# Binding an exposed strand edge on a Roadblock/LC7 domain

The edge of a β-sheet poses a mixed chemical problem. Its backbone needs precisely aligned hydrogen-bond partners, nearby nonpolar side chains need close-fitting cover, and the surrounding polar groups are costly to strip of water. Such a site lies on our target, a Roadblock/LC7 domain protein from Rhodobacterales.

Target sequence: MSLSERLDELRHVVPSCTLASFGDISTGLALRTSASDLYKQEYLDEVLRQASANFELSDLMSDDNDLVILAMPDEIRIFVRSLADNPDVVCCICDEASDVSLATRSARNILSDLAGAM

Starting minibinder, 69 residues: SVRKAVKAFLSRLLEQNGGTKAKNYLILQQGYKEPEDRKEAARVLVEFYEEQGVLTDKKREYLEKVIAA

Backbone model:
Amino acid sequence: MSLSERLDELRHVVPSCTLASFGDISTGLALRTSASDLYKQEYLDEVLRQASANFELSDLMSDDNDLVILAMPDEIRIFVRSLADNPDVVCCICDEASDVSLATRSARNILSDLAGAM
Amino acid sequence: SVRKAVKAFLSRLLEQNGGTKAKNYLILQQGYKEPEDRKEAARVLVEFYEEQGVLTDKKREYLEKVIAA
Repeated sequence: MSLSERLDELRHVVPSCTLASFGDISTGLALRTSASDLYKQEYLDEVLRQASANFELSDLMSDDNDLVILAMPDEIRIFVRSLADNPDVVCCICDEASDVSLATRSARNILSDLAGAM
Repeated sequence: SVRKAVKAFLSRLLEQNGGTKAKNYLILQQGYKEPEDRKEAARVLVEFYEEQGVLTDKKREYLEKVIAA
């Protein structure tokens, strides 16, 4: 199953998920995206840069977290980074009533499979 | 209220993650338009992290800056 197909699967199984994007946190570039609507590449890259900035903040706090959750009034953003020594990240945008555990598990599975293929 | 909404979200998050395993992620309160709402969300996060036993000095320093802004 291709990365694009796995991102589509994630977006469809996670309740209220409107965007699932894979990218490189070191460059801030979105490389593959599944979305319910068309987004400009600049917006997708902004989401990846946001993930990068928040993982930098997490690292400054001496946390070895692979997960950052942004709680916003009408949505949540879930950023999951690879546990391997690579710059891979999955970003999800969902309704605040979504299933964060399922989104996180699905994202971790994608990242783990990619790291195993290298 | 912001406090009630943030506490409800955090409770749901704990439920989804099997209770008291909050130490494995960072939660940030971004996107609230009113400064008072952002500060209140940060106060609730400090309380939450203290209750979970995972409030580090750096996490406190960051959240206290948000509260004091």

Every structure and binding outcome described here is a computational prediction, not a measurement. Each mutant is made from, and compared with, the best design so far, called the parent. Changes always belong to the binder, and target residues are labelled as such.

## The strand and its flanking helices

The first mutant is Phe9Ala/Tyr32Lys/Lys58Thr. Phe9, in the binder's first helix, rests against target Ile69, Ala71 and Ile76. The loop residue Tyr32 meets target Pro73, and Lys58, in the third helix, meets target Met61.

The modelled interaction gets weaker, and no reliable bound arrangement emerges. Shrinking phenylalanine to alanine plausibly uncovers a nonpolar patch, although the other changes may share the blame. The starting design remains the parent.

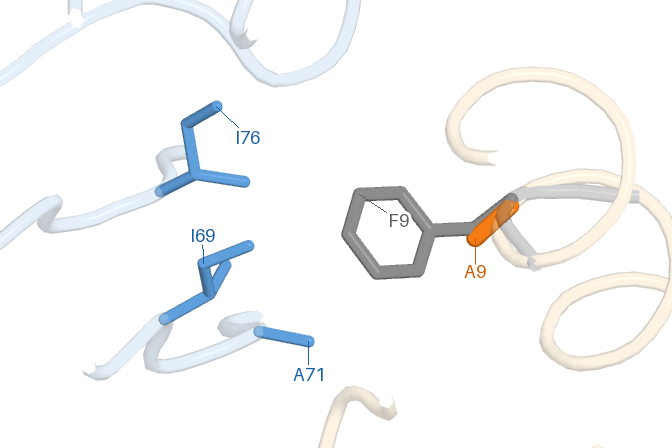
Phe9Ala laid onto the parent's pose near target Ile69, Ala71 and Ile76, with the old side chain gray, the new one orange and target residues blue. In every panel, a dashed line is a polar contact in that particular model; the text counts only contacts that most of the models share.

Gln29Phe alters the binder's strand, which pairs with the target's strand through backbone hydrogen bonds. Gln29 only grazes target Ala71.

The modelled interaction becomes much stronger. Phe29 sits against target Ala71 and binder Tyr32 gains contact with target Met72, while binder Lys59 loses its packing against target Met61. A broad nonpolar ring probably covers alanine's methyl group better than a flexible, polar glutamine does. This mutant becomes the parent.

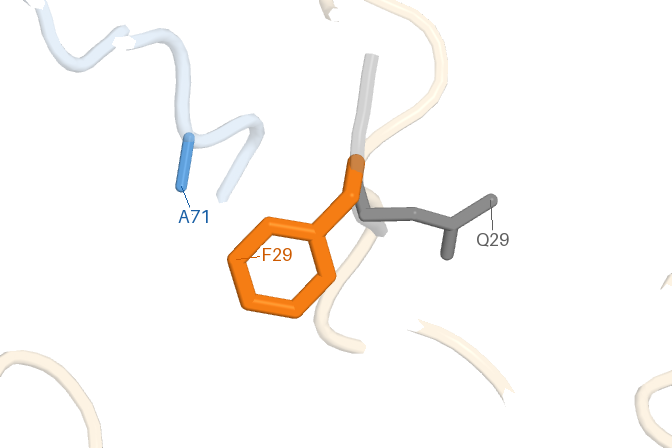
Gln29Phe beside target Ala71.

Next comes Leu13Tyr/Gln30Glu/Thr56Pro. Leu13, in the first helix, touches target Ile69 and Val100. Gln30, just past the strand, hydrogen-bonds to target Asn54 and lies against target Leu70, while the loop residue Thr56 has no consistent partner.

The result is a much weaker modelled interaction, with the binder's placement uncertain. Extra bulk, a new charge and a stiffer backbone arrive together, so this comparison cannot separate their effects.

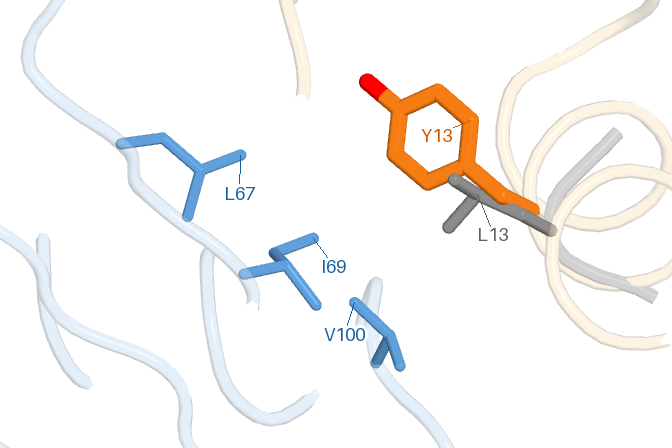
Leu13Tyr with target Leu67, Ile69 and Val100.

Phe9Tyr adds a hydroxyl to the ring that, in this parent, contacts target Ala71 and Ile76.

The modelled interaction weakens sharply, and the prediction finds no convincing complex. A buried hydroxyl gives up water and needs a replacement partner, which this nonpolar patch probably cannot supply.

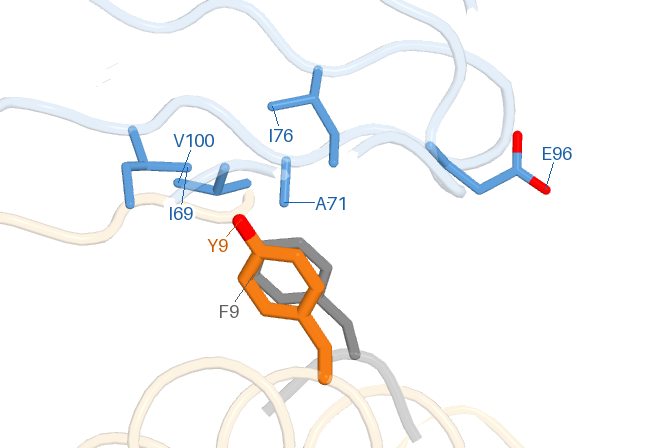
Phe9Tyr among target Ile69, Ala71, Ile76, Glu96 and Val100.

Arg12Met removes a positive charge from the first helix, where the arginine lightly brushes target Glu96 and Ala97.

This makes the modelled interaction much weaker and leaves the binding geometry unresolved. Such light contact does not explain so large a loss, though longer-range attraction to the acidic target surface may contribute.

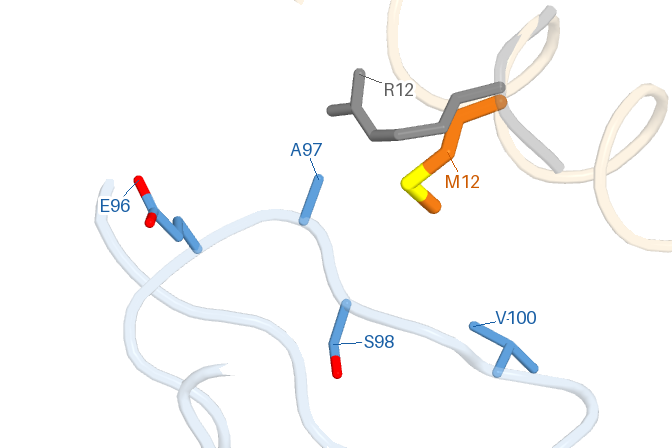
Arg12Met near target Glu96, Ala97, Ser98 and Val100.

Lys59Gln replaces a lysine in the third helix that forms a salt bridge with target Asp63.

Here the modelled interaction is far weaker. Gln59 lies against target Met61, contacts shift along the strand, and binder Tyr32 leaves target Met72. A neutral amide cannot reproduce the charge pairing, which is a likely cause. The parent still carries only Gln29Phe.

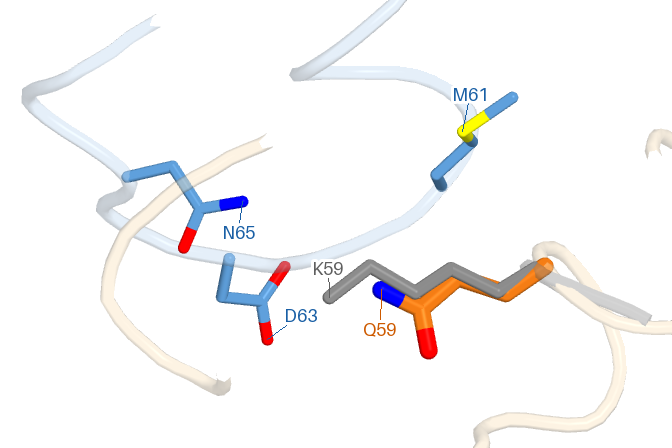
Lys59Gln with target Met61, Asp63 and Asn65.

## The first helix and the strand's side chains

In Leu13Tyr/Tyr25Glu/Gln30Glu, the outgoing Leu13 touches target Ile69 and Val100, and Tyr25, just before the strand, touches target Leu67. Gln30 contacts target Asn54 and Leu70.

The modelled interaction gets stronger, and all three changes pass into the parent. Tyr13 and Glu25 keep their predecessors' partners, while Glu30 has no stable contact. Binder Asn24 now hydrogen-bonds to the backbone of target Asp63 and touches target Asn65. Binder Leu26 gains a backbone hydrogen bond with target Leu67, although binder Leu28 loses some packing. Longer strand pairing may outweigh that loss. Notice that Leu13Tyr and Gln30Glu also appear in an earlier mutant with the opposite outcome: a combination's result is not a verdict on each member.

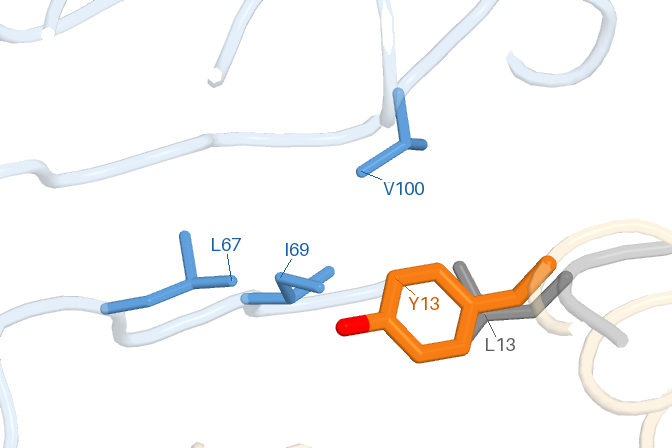
Leu13Tyr beside target Leu67, Ile69 and Val100.

Gln16Met changes a first-helix residue whose side chain hydrogen-bonds to the backbone of target Ser98 and Val100. Gln16 also touches target Asp99 and bonds to target Ser101 through its own backbone.

A much weaker modelled interaction follows. Met16 keeps only the contact with target Asp99, and binder Arg12 and Asn24 lose their hydrogen bonds to the backbone of target Glu96 and Asp63, respectively. Methionine has similar reach but no amide, so the position appears to need hydrogen bonding as well as shape.

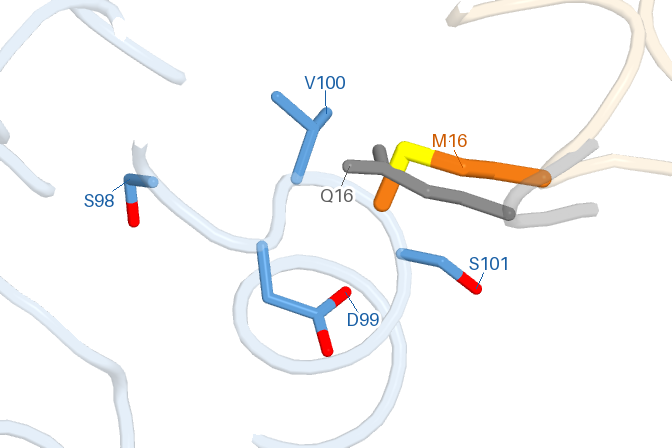
Gln16Met with target Ser98, Asp99, Val100 and Ser101.

Phe9Val/Ile27Thr/Phe29Arg spans helix and strand. Phe9 currently contacts target Ile69, Ala71, Ile76 and Val100, while Ile27 meets target Ile69 and Phe29 covers target Ala71.

The modelled interaction weakens greatly, with no dependable placement for the binder. Each replacement is smaller or more polar, so together they probably strip away much of the nonpolar cover over the target strand.

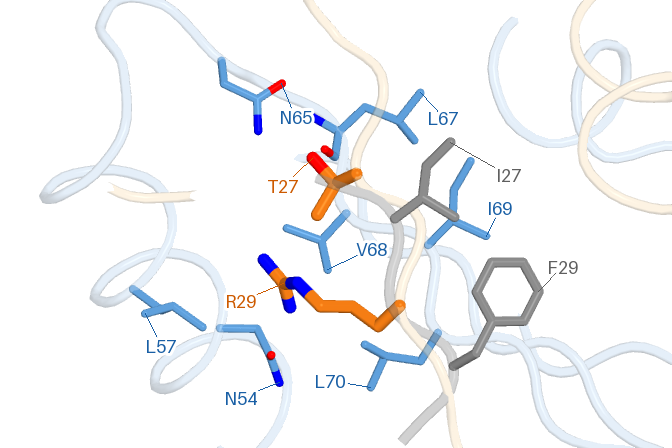
Phe29Arg and Ile27Thr laid onto the parent's pose, with target residues including Leu67, Val68, Ile69 and Leu70.

## The loop before the strand and the third helix

Asn24Tyr/Gly31Val/Tyr62Met changes loops on both sides of the strand, along with the third helix. Asn24 bonds to the backbone of target Asp63 and touches target Asn65, Gly31 skims target Met72, and Tyr62 rests on target Leu57 and Met61.

This mutant's modelled interaction is much weaker, and its bound position is unclear. A lost amide, a less flexible loop and a missing aromatic ring are all possible causes.

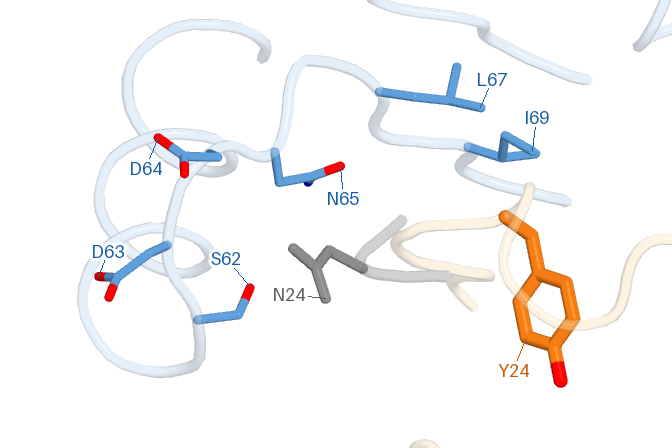
Asn24Tyr laid onto the parent's pose near target Ser62, Asp63, Asp64 and Asn65.

Lys59Leu revisits the third-helix lysine, which in the present parent lies against target Met61.

The modelled interaction gets weaker. Leu59 still touches target Met61, but binder Asn24 trades its contacts for a backbone bond with target Asp66, and binder Phe9 leaves target Ile69. A new backbone bond between binder Glu30 and target Ala71 does not compensate. Since glutamine and leucine both fall short, positive charge probably helps near this acidic target loop even without a persistent salt bridge.

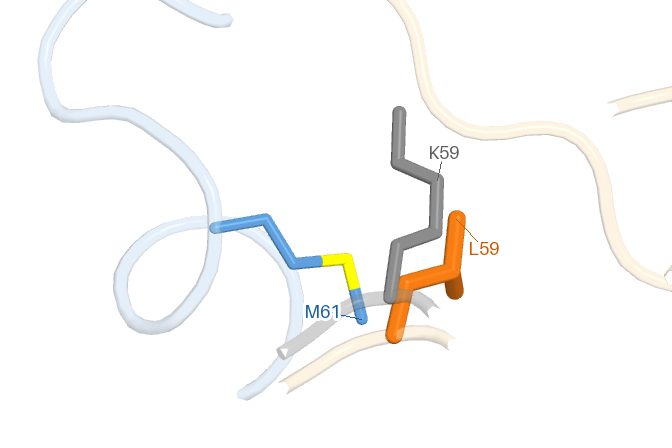
Lys59Leu beside target Met61.

Asn24Trp alone puts a large ring in place of the amide that meets target Asp63 and Asn65.

The modelled interaction becomes far weaker, and no clear binding mode remains. Tryptophan probably cannot fit against this polar loop while reproducing asparagine's hydrogen bond.

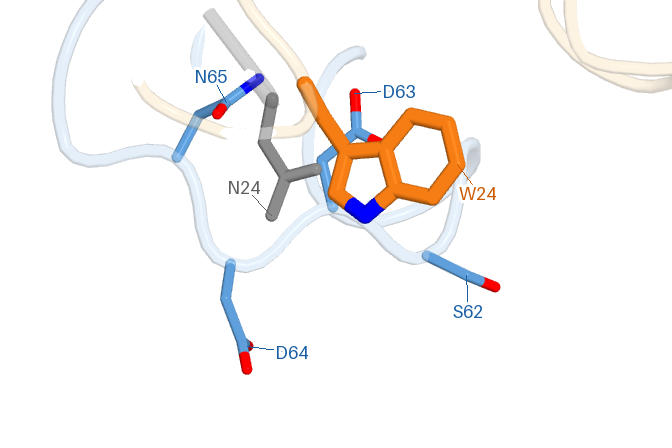
Asn24Trp with target Ser62, Asp63, Asp64 and Asn65.

## Along the paired strands

Asn17Arg/Leu26Arg/Leu28Met replaces a first-helix hydrogen-bond partner of target Ser101 and two strand residues. Leu26 nestles among target Leu57, Ser58, Met61 and Val68, and Leu28 touches target Leu70. Their backbones pair with target Leu67, Ile69 and Ala71.

The modelled interaction is greatly weakened, with no trustworthy structure for the complex. Burying arginine's charge in the largely nonpolar site of Leu26 is a reasonable suspect, though it is not tested alone.

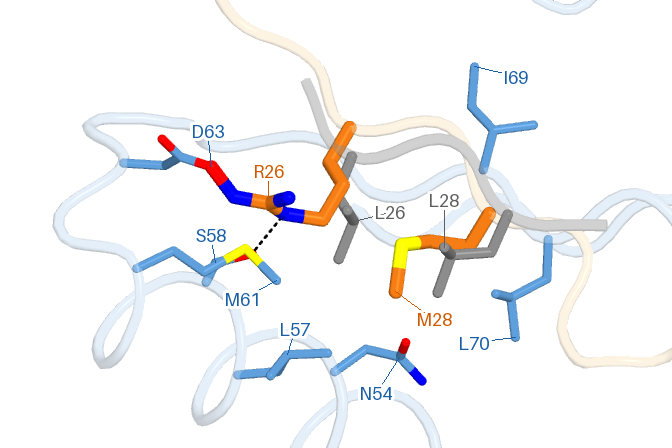
Leu26Arg and Leu28Met with target residues including Leu57, Ser58, Met61 and Leu70.

Asn17Thr/Leu28Ile/Gly31Leu again alters the partners of target Ser101 and Leu70, together with the glycine close to target Met72.

Again the modelled interaction is much weaker and the placement uncertain. Threonine may not reach the serine, isoleucine branches closer to the backbone, and leucine cannot adopt every conformation open to glycine. Any of these could disturb the fit.

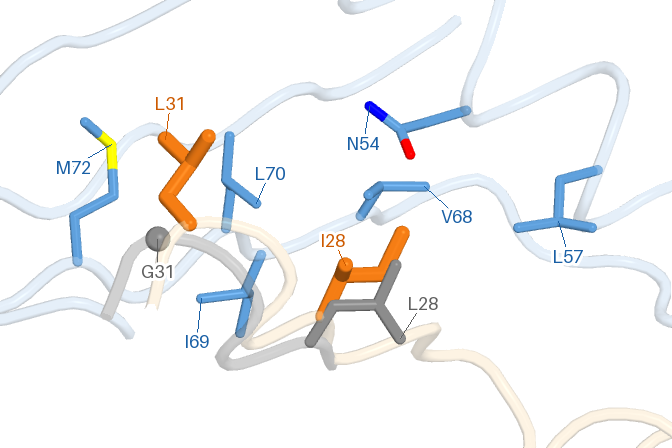
Leu28Ile and Gly31Leu with target residues including Val68, Ile69, Leu70 and Met72.

Asn24Thr offers a small polar alternative to the asparagine at target Asp63 and Asn65.

The modelled interaction weakens markedly, and the binder has no well-defined position. With threonine faring poorly as well as tryptophan, bulk cannot be the whole explanation. The reach and geometry of the amide probably matter.

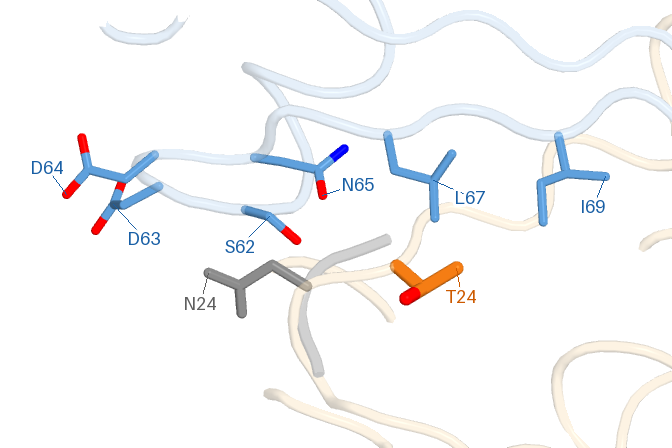
Asn24Thr near target Ser62, Asp63, Asp64 and Asn65.

Tyr13Leu/Asn24Ile/Phe29Gln restores two starting residues and makes position 24 nonpolar. Tyr13 contacts target Ile69 and Val100, Asn24 meets target Asp63 and Asn65, and Phe29 covers target Ala71.

The modelled interaction comes out much weaker, without a credible bound arrangement. This agrees with the single changes favoring Asn24 and Phe29, but says little about position 13.

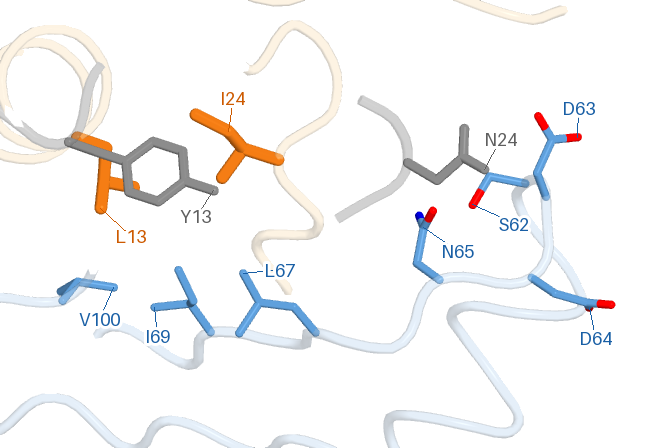
Tyr13Leu and Asn24Ile with target residues including Asp63, Asn65, Ile69 and Val100.

Asn24Tyr/Leu26Asn/Ile27Met clusters at the start of the strand. Asn24 engages the target's Asp63 loop, Leu26 lies between the target's helix and strand, and Ile27 touches target Ile69.

The modelled interaction gets far weaker, and new contacts cannot be reliably assigned. Losing both the loop hydrogen bond and leucine's nonpolar packing may unseat this end of the strand. The parent stays as it is.

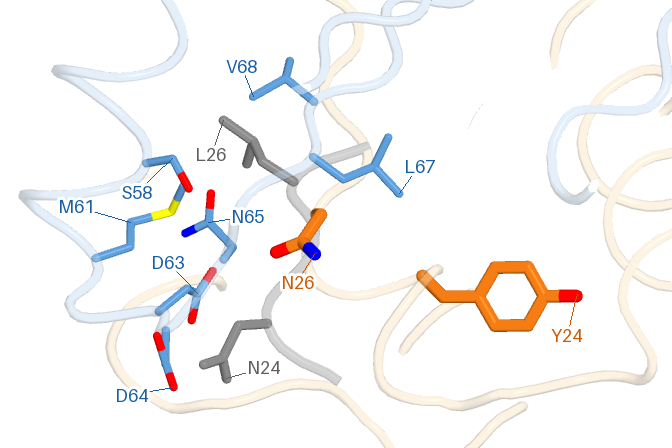
Leu26Asn and Asn24Tyr with target residues including Ser58, Met61, Asp63, Asn65 and Val68.

## The rim of the interface

Thr56Pro changes only the loop before the third helix, where threonine makes glancing contact with target Met61.

The modelled interaction grows stronger, making this mutant the parent. Pro56 still only grazes target Met61, but binder Glu30 gains a backbone hydrogen bond with target Ala71. Local contacts do not explain the gain; proline may act indirectly by restricting the loop.

This design differs from the earlier Leu13Tyr/Gln30Glu/Thr56Pro mutant only by Tyr25Glu. Glu25 therefore makes a large predicted difference in this background, although both side chains can contact target Leu67.

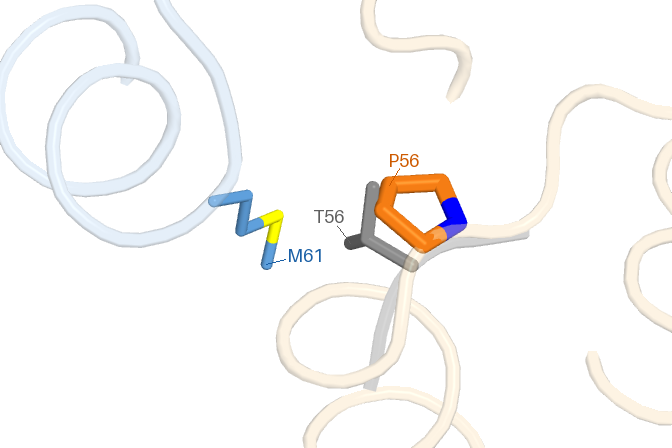
Thr56Pro beside target Met61.

Asn24Trp/Glu34Asp/Val46Leu replaces the partner of target Asp63 and Asn65, plus a loop residue and a second-helix residue that make no lasting target contact.

The modelled interaction is much weaker. Trp24 scarcely reaches target Asn65, and the other new residues stay off the interface. Binder Gln16 and Asn17 lose their bonds to target Ser101, and binder Leu26 loses its bond to target Leu67. Given its effect alone, Asn24Trp is the likeliest cause.

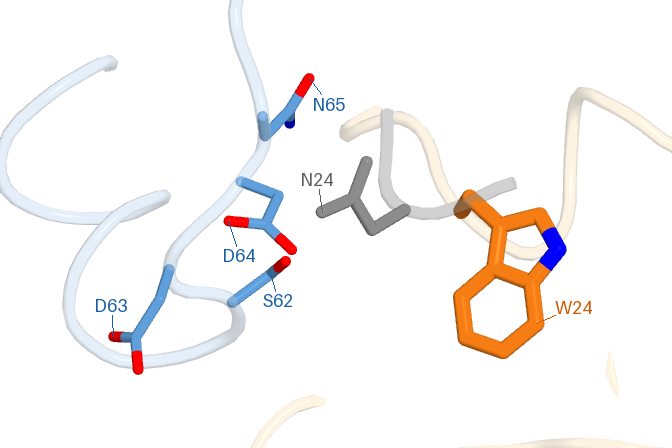
Asn24Trp beside target Ser62, Asp63, Asp64 and Asn65.

## The whole interface

The best design carries Leu13Tyr/Tyr25Glu/Gln29Phe/Gln30Glu/Thr56Pro, and its modelled interaction is much stronger than that of the starting design.

Final sequence: SVRKAVKAFLSRYLEQNGGTKAKNELILFEGYKEPEDRKEAARVLVEFYEEQGVLPDKKREYLEKVIAA

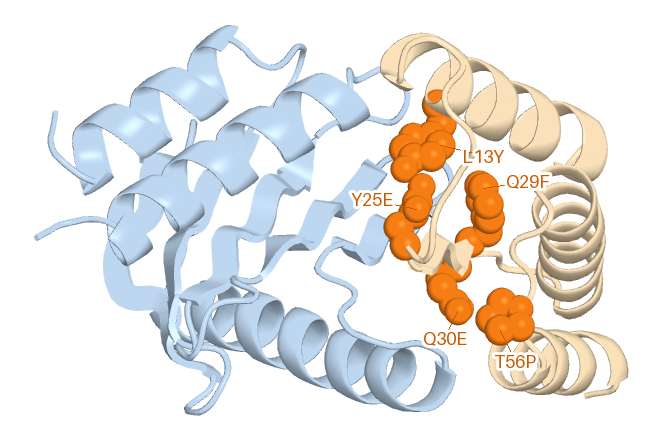
The final complex, with the target pale blue, the binder pale orange and side chains that differ from the start as orange spheres.

The predictions favor a binder that extends the target's sheet, pairing the backbone of binder positions 26, 28 and 30 with target Leu67, Ile69 and Ala71. Nonpolar side chains surround this seam. Single changes support phenylalanine at binder positions 9 and 29, whereas the case for Tyr13, Leu26, Ile27, Leu28 and Tyr62 rests on contacts and combined changes.

At the polar borders, the predictions favor binder amides that reach target backbone, namely Gln16 and Asn24, and positive charge at binder positions 12 and 59 near the acidic target loops. Binder Glu25 and Pro56 each help in the final sequence context. The changes to avoid are adding a hydroxyl to Phe9, replacing either amide even with something of similar size, neutralizing Arg12 or Lys59, and probably putting small or polar side chains into the nonpolar center.